Side-chain substitutions in a nanobody against a betaproteobacterial ATPase

Target sequence: MSESQSMPVPGSFLALYEHARHGPRVPMREIIERHEFCEDLAGMMREPARALLHEMGITESDVLERCHRGLLDPGSGLSRAEADWVVRRLAELLA

Starting nanobody: QVQLQESGGGLVQAGGSLRLSCAASGITISTAHLAWYRQTPGKQRERIAIIVLGLGTKYVDSVKGRFTISRDDAKNTMYLQMNSLIPEDTAVYYCNLERYYRGREQEFWGRGTQVTVSS

Computed backbone of the complex, before any changes:
Amino acid sequence: MSESQSMPVPGSFLALYEHARHGPRVPMREIIERHEFCEDLAGMMREPARALLHEMGITESDVLERCHRGLLDPGSGLSRAEADWVVRRLAELLA
Amino acid sequence: QVQLQESGGGLVQAGGSLRLSCAASGITISTAHLAWYRQTPGKQRERIAIIVLGLGTKYVDSVKGRFTISRDDAKNTMYLQMNSLIPEDTAVYYCNLERYYRGREQEFWGRGTQVTVSS
């Protein structure tokens, strides 16, 4: 069990919870868990996204757009804000 | 605690169809890459169909147009629809889930279900 090795939550992810004006305040433990989930999703998509980049006629922006549409599928378990974050993180991982 | 249970295998005549199911517990399938593999005796398992999280489906050439992988998130179950079966499709079929969890790759396998295609 390697739970003590969690990455710090970046400011870009914390910003998703900035000014939460409705409902109960989200505890930091939950924010940490959602960040780990989103980071994992970006990591899982890295190699498949790279494979698409090697195909003729596909650009990084095309690949990221496909990933974004897939992540907005209701079955993904992501909010829109989280899906946006995952795609930006994936772009960083591809660079 | 993660369990994958395949069903739907059996004996079928060439040209026939089967639908395999893989019910998952202890893991949510919408958070994973989902795949079907098959294996004949003496050979390594071959991935024949995959739903890549966020990107869609891919198939090996030998099953394209005949097999369809799908999922039902409400039932936490994935499927393999197999049409136009030929004797070369005879194999044990396994469902597979792969995900990252806290930065670590995890992979889960079902026990397998036999598909036998007779001429």
């Amino acid at each position: 069990m390697s739970e003590s090795q969690s990455m710090p939550v970046p400011g870009s992810f914390l910003a998703l919870y900035e000014h939460a004006r409705h409902g109960p305040r989200v505890p930091m433990r939950e924010i940490i868990e959602r960040h780990e989930f989103c980071e994992d999703l970006a990591g899982m998509m890295r190699e498949p996204a790279r494979a698409l980049l090697h195909e003729m006629g596909i650009t990084e922006s095309d690949v990221l757009e496909r990933c974004h549409r897939g992540l907005l599928d209701p079955g993904s378990g992501l909010s829109r804000a989280e899906a946006d974050w995952v795609v930006r993180r994936l772009a960083e991982l591809l660079a | 605690q993660v369990q994958l249970q395949e069903s739907g295998g059996g004996l079928v005549q060439a040209g026939g169809s089967l639908r395999l199911s893989c019910a998952a517990s202890g893991i949510t399938i919408s958070t994973a890459h989902l795949a079907w593999y098959r294996q004949t005796p003496g050979k390594q398992r071959e991935r024949i169909a995959i739903i890549v999280l966020g990107l869609g489906t891919k198939y090996v050439d030998s099953v394209k147009g005949r097999f369809t992988i799908s999922r039902d998130d409400a039932k936490n179950t994935m499927y393999l629809q197999m049409n136009s079966l030929i004797p070369e499709d005879t194999a044990v079929y396994y469902c597979n889930l792969e995900r990252y969890y806290r930065g670590r790759e995890q992979e889960f396998w079902g026990r397998g279900t036999q598909v036998t295609v007779s001429s």

The target is an ATPase with chaperone activity from Betaproteobacteria, possibly just one domain of it. The site is mostly helical, with a hydrophobic surface around the target's Phe37, Met44, Met45, Pro48 and Cys67, flanked by its acidic Glu36 and Asp40. The nanobody reaches it with all three CDR loops. Numbering is sequential along each chain and follows no antibody scheme. All structures and rankings here are computer predictions of binding, with nothing measured.

The first candidate is T31I/V52Y. The binder's Thr31 in CDR1 rests on the target's Phe37, and Val52 in CDR2 on its Pro48. The pair ranks better than the start and becomes the current lead. Both new residues keep those partners, while the binder's Leu55 gains the target's Ala49 and Lys58 forms a salt bridge with its Glu55. Larger nonpolar surfaces probably cover the site more fully, though neither substitution can be credited alone.

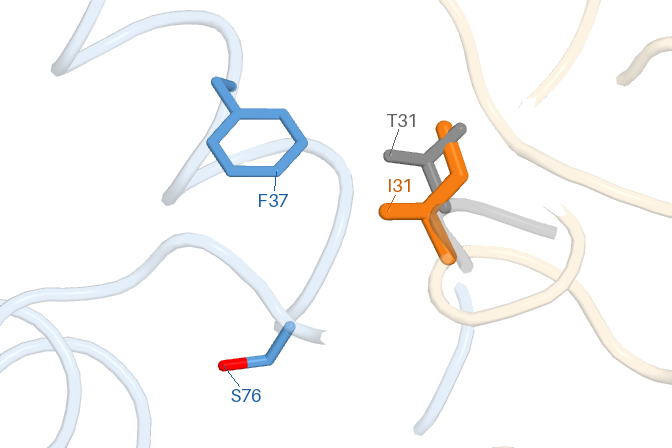
T31I beside the target's Phe37 and Ser76, with the old side chain gray, the new one orange and target residues blue. Each close-up shows one of several predicted models, with close polar atoms joined by dashes; the text counts only contacts that most of the models share.

L53T/G103S changes Leu53 in CDR2, which lies against the target's Met44 and Met45, and Gly103 in CDR3, whose backbone hydrogen-bonds to its Asp40. This candidate ranks worse. Ser103 preserves the bond, but Thr53 reaches only Met44, so the shorter, more polar side chain is the likelier cause.

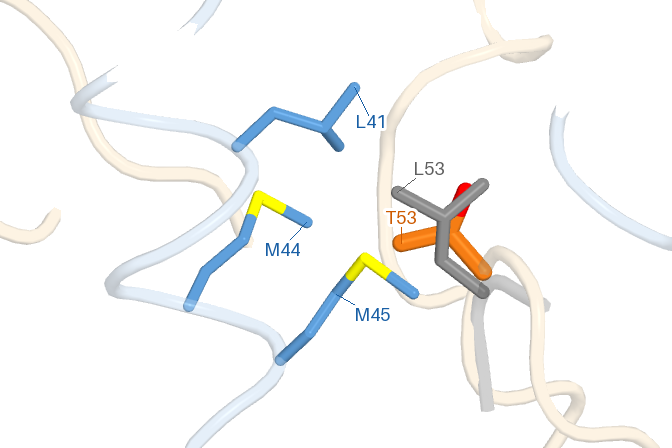
L53T with the target's Leu41, Met44 and Met45.

S30L replaces a CDR1 serine that sits against the target's Gly75 and hydrogen-bonds to its backbone. The result ranks far worse. Leu30 only grazes Gly75, and easing a like-charge approach between the two chains' Asp73 residues does not compensate. Exposed backbone presumably suits a small hydroxyl, which leucine cannot supply.

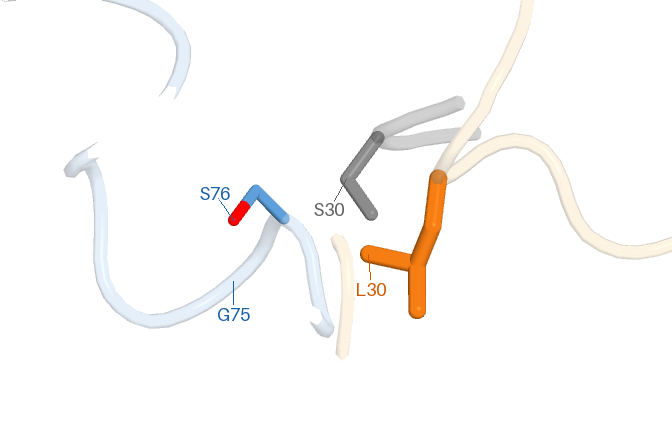
S30L near the target's Gly75 and Ser76.

L53N puts an amide in place of the leucine on the target's Met44 and Met45. It ranks far worse, and the model finds no reliable binding arrangement. Asparagine is close to leucine in size, which suggests that polarity is the problem among these methionines.

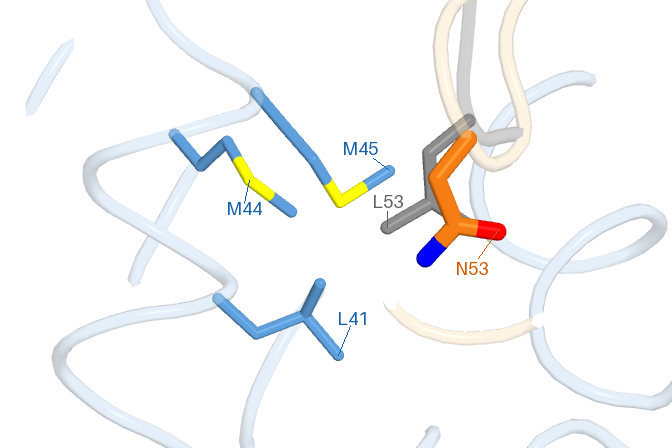
L53N and the target's Leu41, Met44 and Met45.

In S30D/Y52G, the serine bonded to the target's Gly75 becomes aspartate and the tyrosine on its Pro48 becomes glycine. This pair ranks far worse than the current lead, with no dependable placement on the target. Aspartate cannot donate serine's hydrogen bond and glycine has no side chain to cover the proline, so either could be responsible.

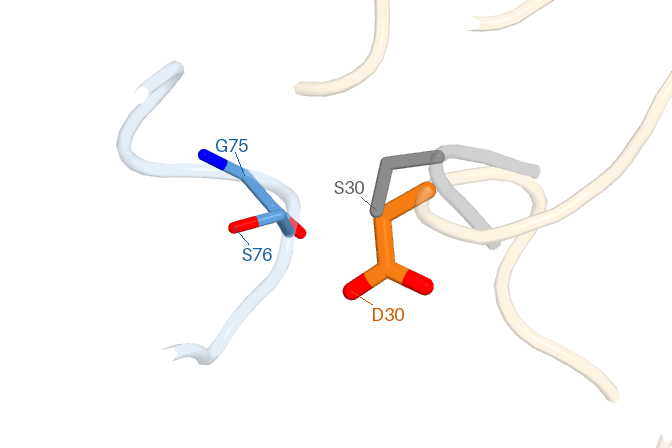
S30D by the target's Gly75 and Ser76, with the variant overlaid on the earlier pose.

G54L/R99Y alters Gly54 in CDR2, which only brushes the target's Met45, Arg66, Cys67 and Gly70, and Arg99 in CDR3, which leans on its Met44. The candidate ranks worse. Leu54 contacts the target's Met45, Cys67, Gly70 and Leu71, Tyr99 stays on Met44, and Leu55 gains Met45, but Ser30 fits less closely against Gly75. Leucine's bulk may nudge CDR1 away, although the tyrosine could also be at fault.

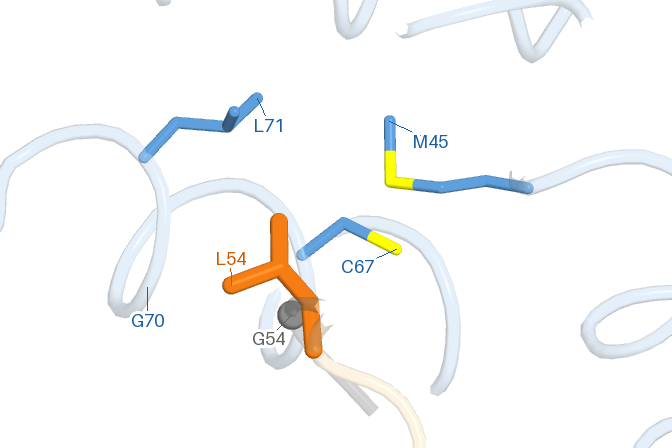
G54L among the target's Met45, Cys67, Gly70 and Leu71.

G54R/R99E places charges at the same two positions, the glycine near the target's Cys67 and the arginine on its Met44. It ranks far worse, and the modelled complex is too uncertain to read. Arg54 may be too long and charged for its space, or Glu99 may be repelled by this acidic part of the target.

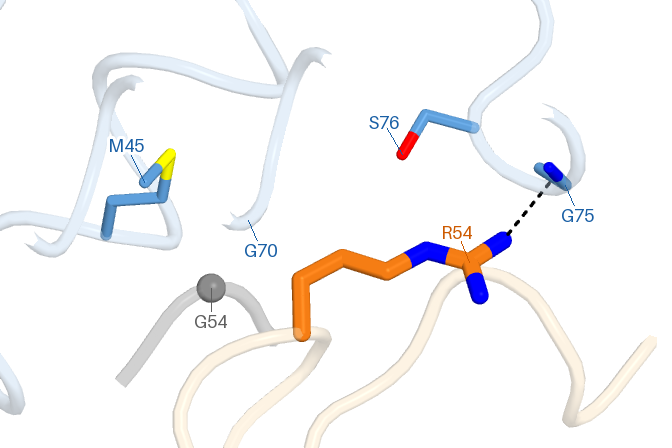
G54R with the target's Met45, Gly70, Gly75 and Ser76.

L55P replaces the CDR2 leucine that touches the target's Pro48, Ala49 and Cys67. The candidate ranks far worse and yields no trustworthy pose. Proline shortens the side chain and constrains the backbone, which may unsettle the loop in this particular sequence, but there are no contacts to confirm it.

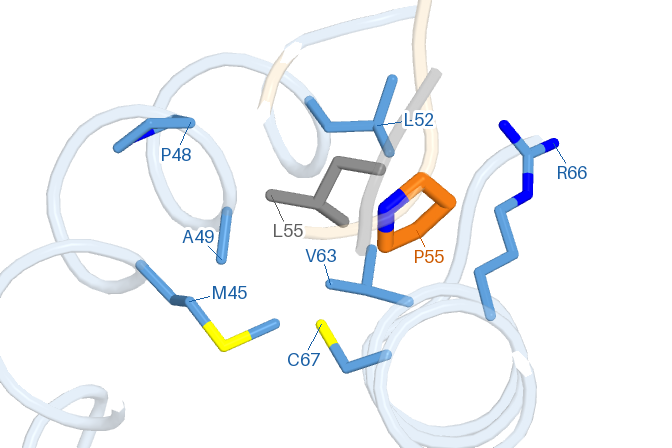
L55P overlaid on the earlier pose, near the target's Pro48, Ala49, Leu52 and Cys67.

I31L/G54D changes the isoleucine on the target's Phe37 and the glycine loosely facing its Cys67 and Gly70. This ranks far worse, and the nanobody shifts on the target. Leu31 keeps Phe37, Asp54 just grazes Pro48, and the binder's Arg47 and Tyr52 engage the target's Glu47. Meanwhile Ser30 loses Gly75 and Leu55 loses Pro48. Avoiding a buried carboxylate could explain the shift, though Leu31 may contribute.

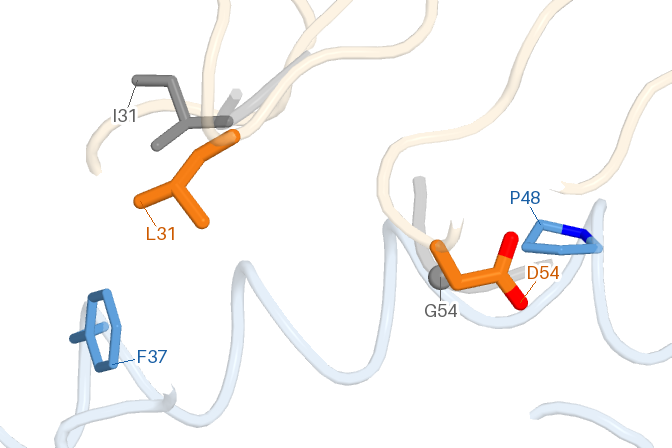
I31L and G54D with the target's Phe37 and Pro48, the old binder overlaid on the new pose.

I29V/Y100K pairs Ile29 in CDR1, which has no lasting target contact, with Tyr100 in CDR3, which lies on the target's Asp40, Gly43 and Met44. The combination ranks better and becomes the current lead. Val29 stays out of the interface, and Lys100 lies against Asp40 and Met44. Its positive charge may suit the acidic surroundings, but no salt bridge appears, and an indirect effect of Val29 remains possible.

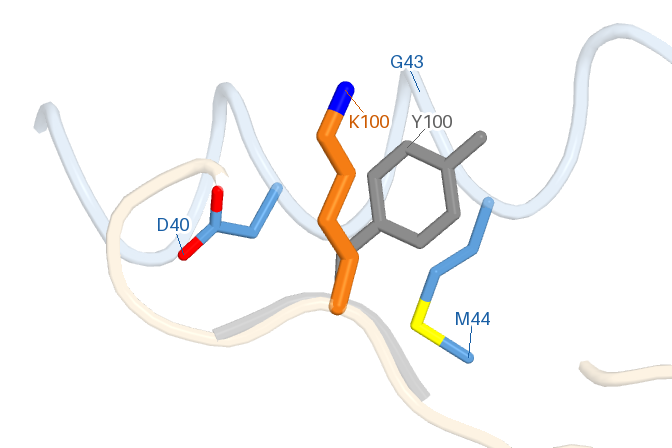
Y100K beside the target's Asp40, Gly43 and Met44.

L53I/G54D alters the leucine now touching the target's Met44 and the neighboring glycine near its Cys67 and Gly70. The candidate ranks worse. Ile53 contacts both Met44 and Met45, and Asp54 meets Gly70. Since isoleucine retains the hydrophobic packing, the charge at 54 is the stronger suspect.

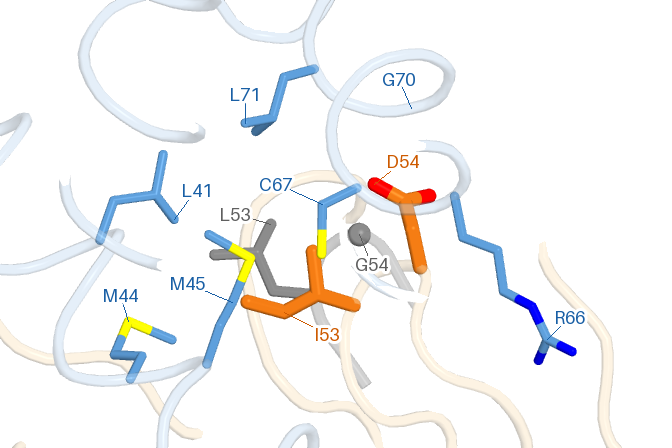
G54D and L53I with the target's Met44, Met45, Cys67 and Gly70.

Y52H exchanges the ring resting on the target's Pro48 for a smaller one. It ranks about the same, and the current lead stays. His52 also lies on Pro48, suggesting that either flat ring can cover the proline.

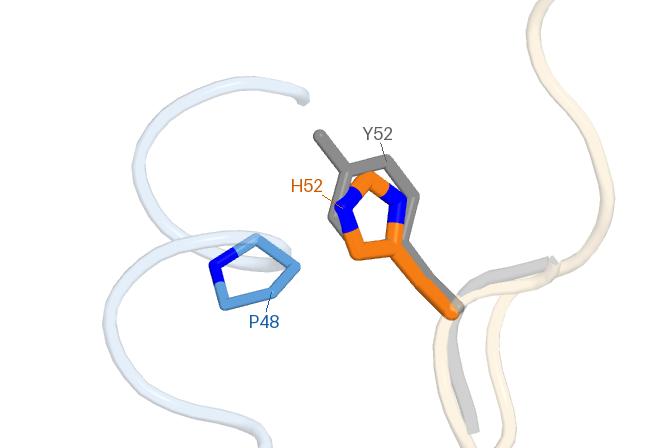
Y52H next to the target's Pro48.

L55Y enlarges the leucine that now contacts the target's Pro48, Ala49, Leu52 and Cys67. This one ranks worse. Tyr55 touches Leu52, Arg66 and Cys67 but gives up Pro48 and Ala49. The binder's Leu53 gains Met45 and Gly54 makes a backbone hydrogen bond to Cys67, yet these apparently cannot offset a ring that fits the groove less well.

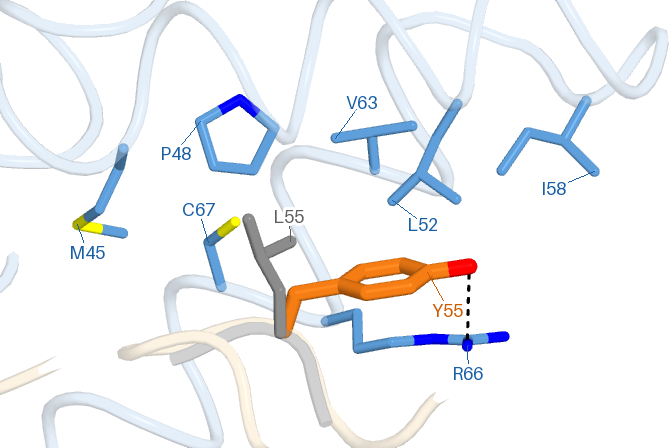
L55Y among the target's Pro48, Leu52, Arg66 and Cys67.

L55P/R104Y changes that same leucine, on the target's Pro48, Ala49, Leu52 and Cys67, together with Arg104 in CDR3, which has no persistent contact. The pair ranks level with the current lead and is not carried forward. Pro55 holds Pro48 and Cys67, Leu53 gains Met45, and Tyr104 makes no regular contact. The contacts do not explain why proline is tolerated here after its earlier result; R104Y or the intervening I29V/Y100K may matter.

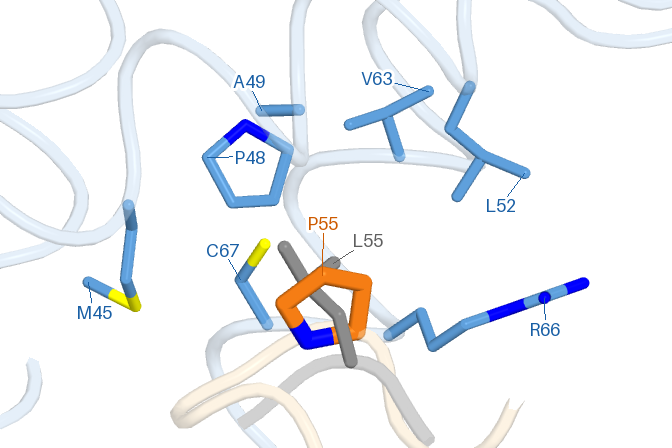
L55P with the target's Pro48, Ala49, Leu52 and Cys67.

I31V/L53Q shortens the isoleucine touching the target's Phe37 and Ser76 and replaces the leucine on its Met44. It ranks worse. Val31 keeps only Phe37, while Gln53 remains on Met44. Reduced reach at 31 and added polarity at 53 could each carry a cost.

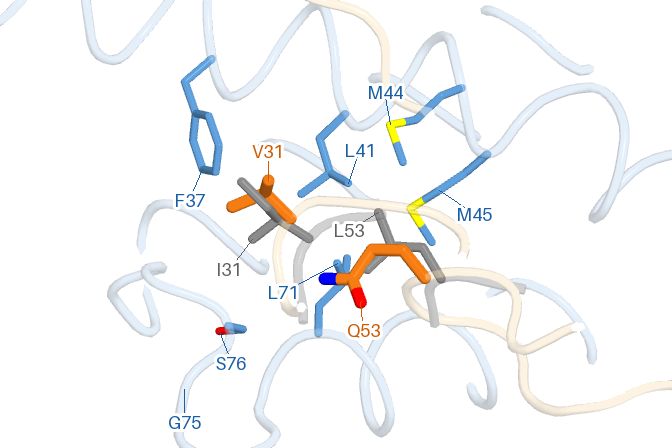
L53Q and I31V near the target's Phe37, Met44, Met45 and Ser76.

G54A adds a methyl group to the glycine that skims the target's Met45, Arg66, Cys67 and Gly70. The candidate ranks better and takes over as the current lead. Ala54 settles against Cys67, Gly70 and Leu71. A methyl seems enough to fill this hollow without the bulk or charge of the other replacements, and it may also steady the loop.

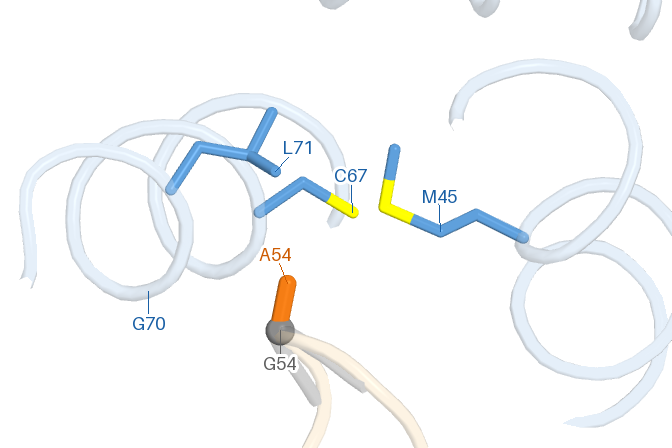
G54A facing the target's Met45, Cys67, Gly70 and Leu71.

A32G/G103R changes Ala32 in CDR1, at the edge of the target's Met44, and the glycine whose backbone bonds to its Asp40. The result ranks worse. Gly32 still just brushes Met44, and Arg103 keeps the bond and reaches the target's Met7, but Ile31 loses Ser76. A looser CDR1 is one possible reason, though the two effects cannot be separated.

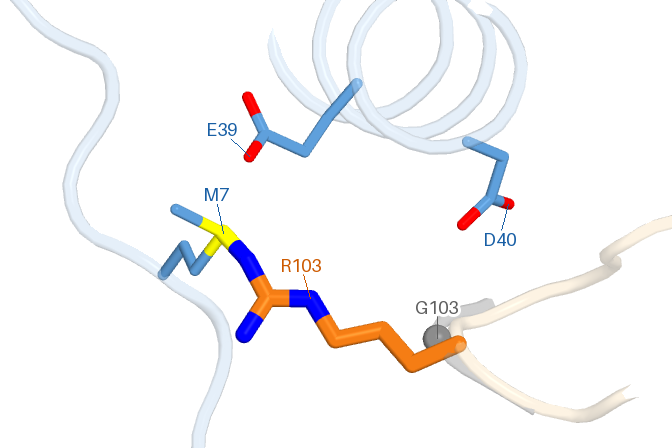
G103R with the target's Met7, Glu39 and Asp40.

L53Q replaces the leucine now nestled against the target's Leu41, Met44 and Met45. On its own, this substitution ranks worse. Gln53 keeps Leu41 and Met44 and hydrogen-bonds to the target's Ser76, while Ala54 picks up Met45. However, Gln53 leaves Met45, Ile31 loses Ser76 and Lys100 loses Met44. The new bond evidently does not repay the disturbed packing.

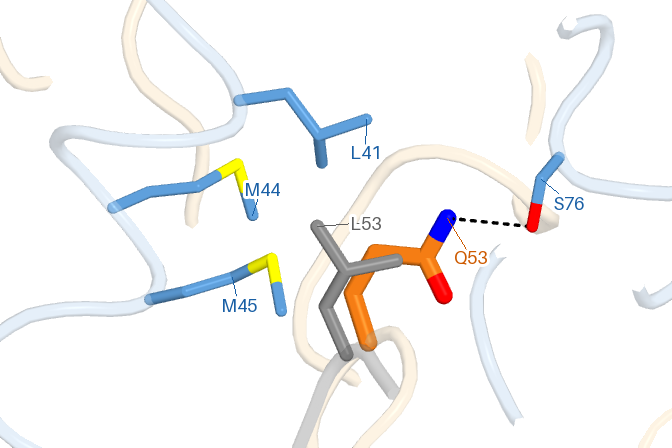
L53Q among the target's Leu41, Met44, Met45 and Ser76.

The best design overall carries I29V/T31I/V52Y/G54A/Y100K. It ranks far better than the start, and its predicted interface is confident.

Final nanobody: QVQLQESGGGLVQAGGSLRLSCAASGITVSIAHLAWYRQTPGKQRERIAIIYLALGTKYVDSVKGRFTISRDDAKNTMYLQMNSLIPEDTAVYYCNLERKYRGREQEFWGRGTQVTVSS

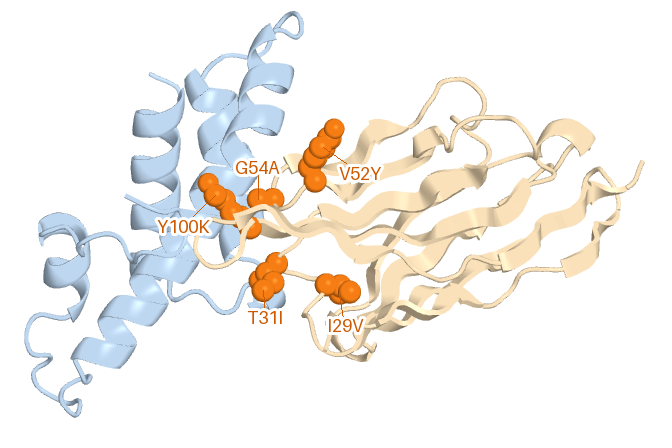
The whole final complex, with the target pale blue, the binder pale orange and side chains that differ from the start as orange spheres.

The predictions favor a closely fitted, hydrophobic CDR2. That means a tyrosine or histidine ring at 52 over the target's Pro48, leucine at 53 on its Leu41, Met44 and Met45, a small alanine at 54 against its Cys67, Gly70 and Leu71, and leucine at 55 beside its Pro48 and Ala49. In CDR1 they favor serine at 30 for the target's Gly75 backbone and, on evidence from paired substitutions, isoleucine at 31 for its Phe37.

The favored design also has a basic CDR3, with Arg99 on the target's Met44, Lys100 by its Asp40, and Arg102 salt-bridged to its Glu36. The backbone at 102 and 103 bonds to the target's Asp40, and His33, never varied, bonds to its Met44 backbone. The modelled results argue against leucine at 30, polar residues at 53 and tyrosine at 55, and less directly against bulk or charge at 54. Proline at 55 is a risk that depends on the rest of the sequence.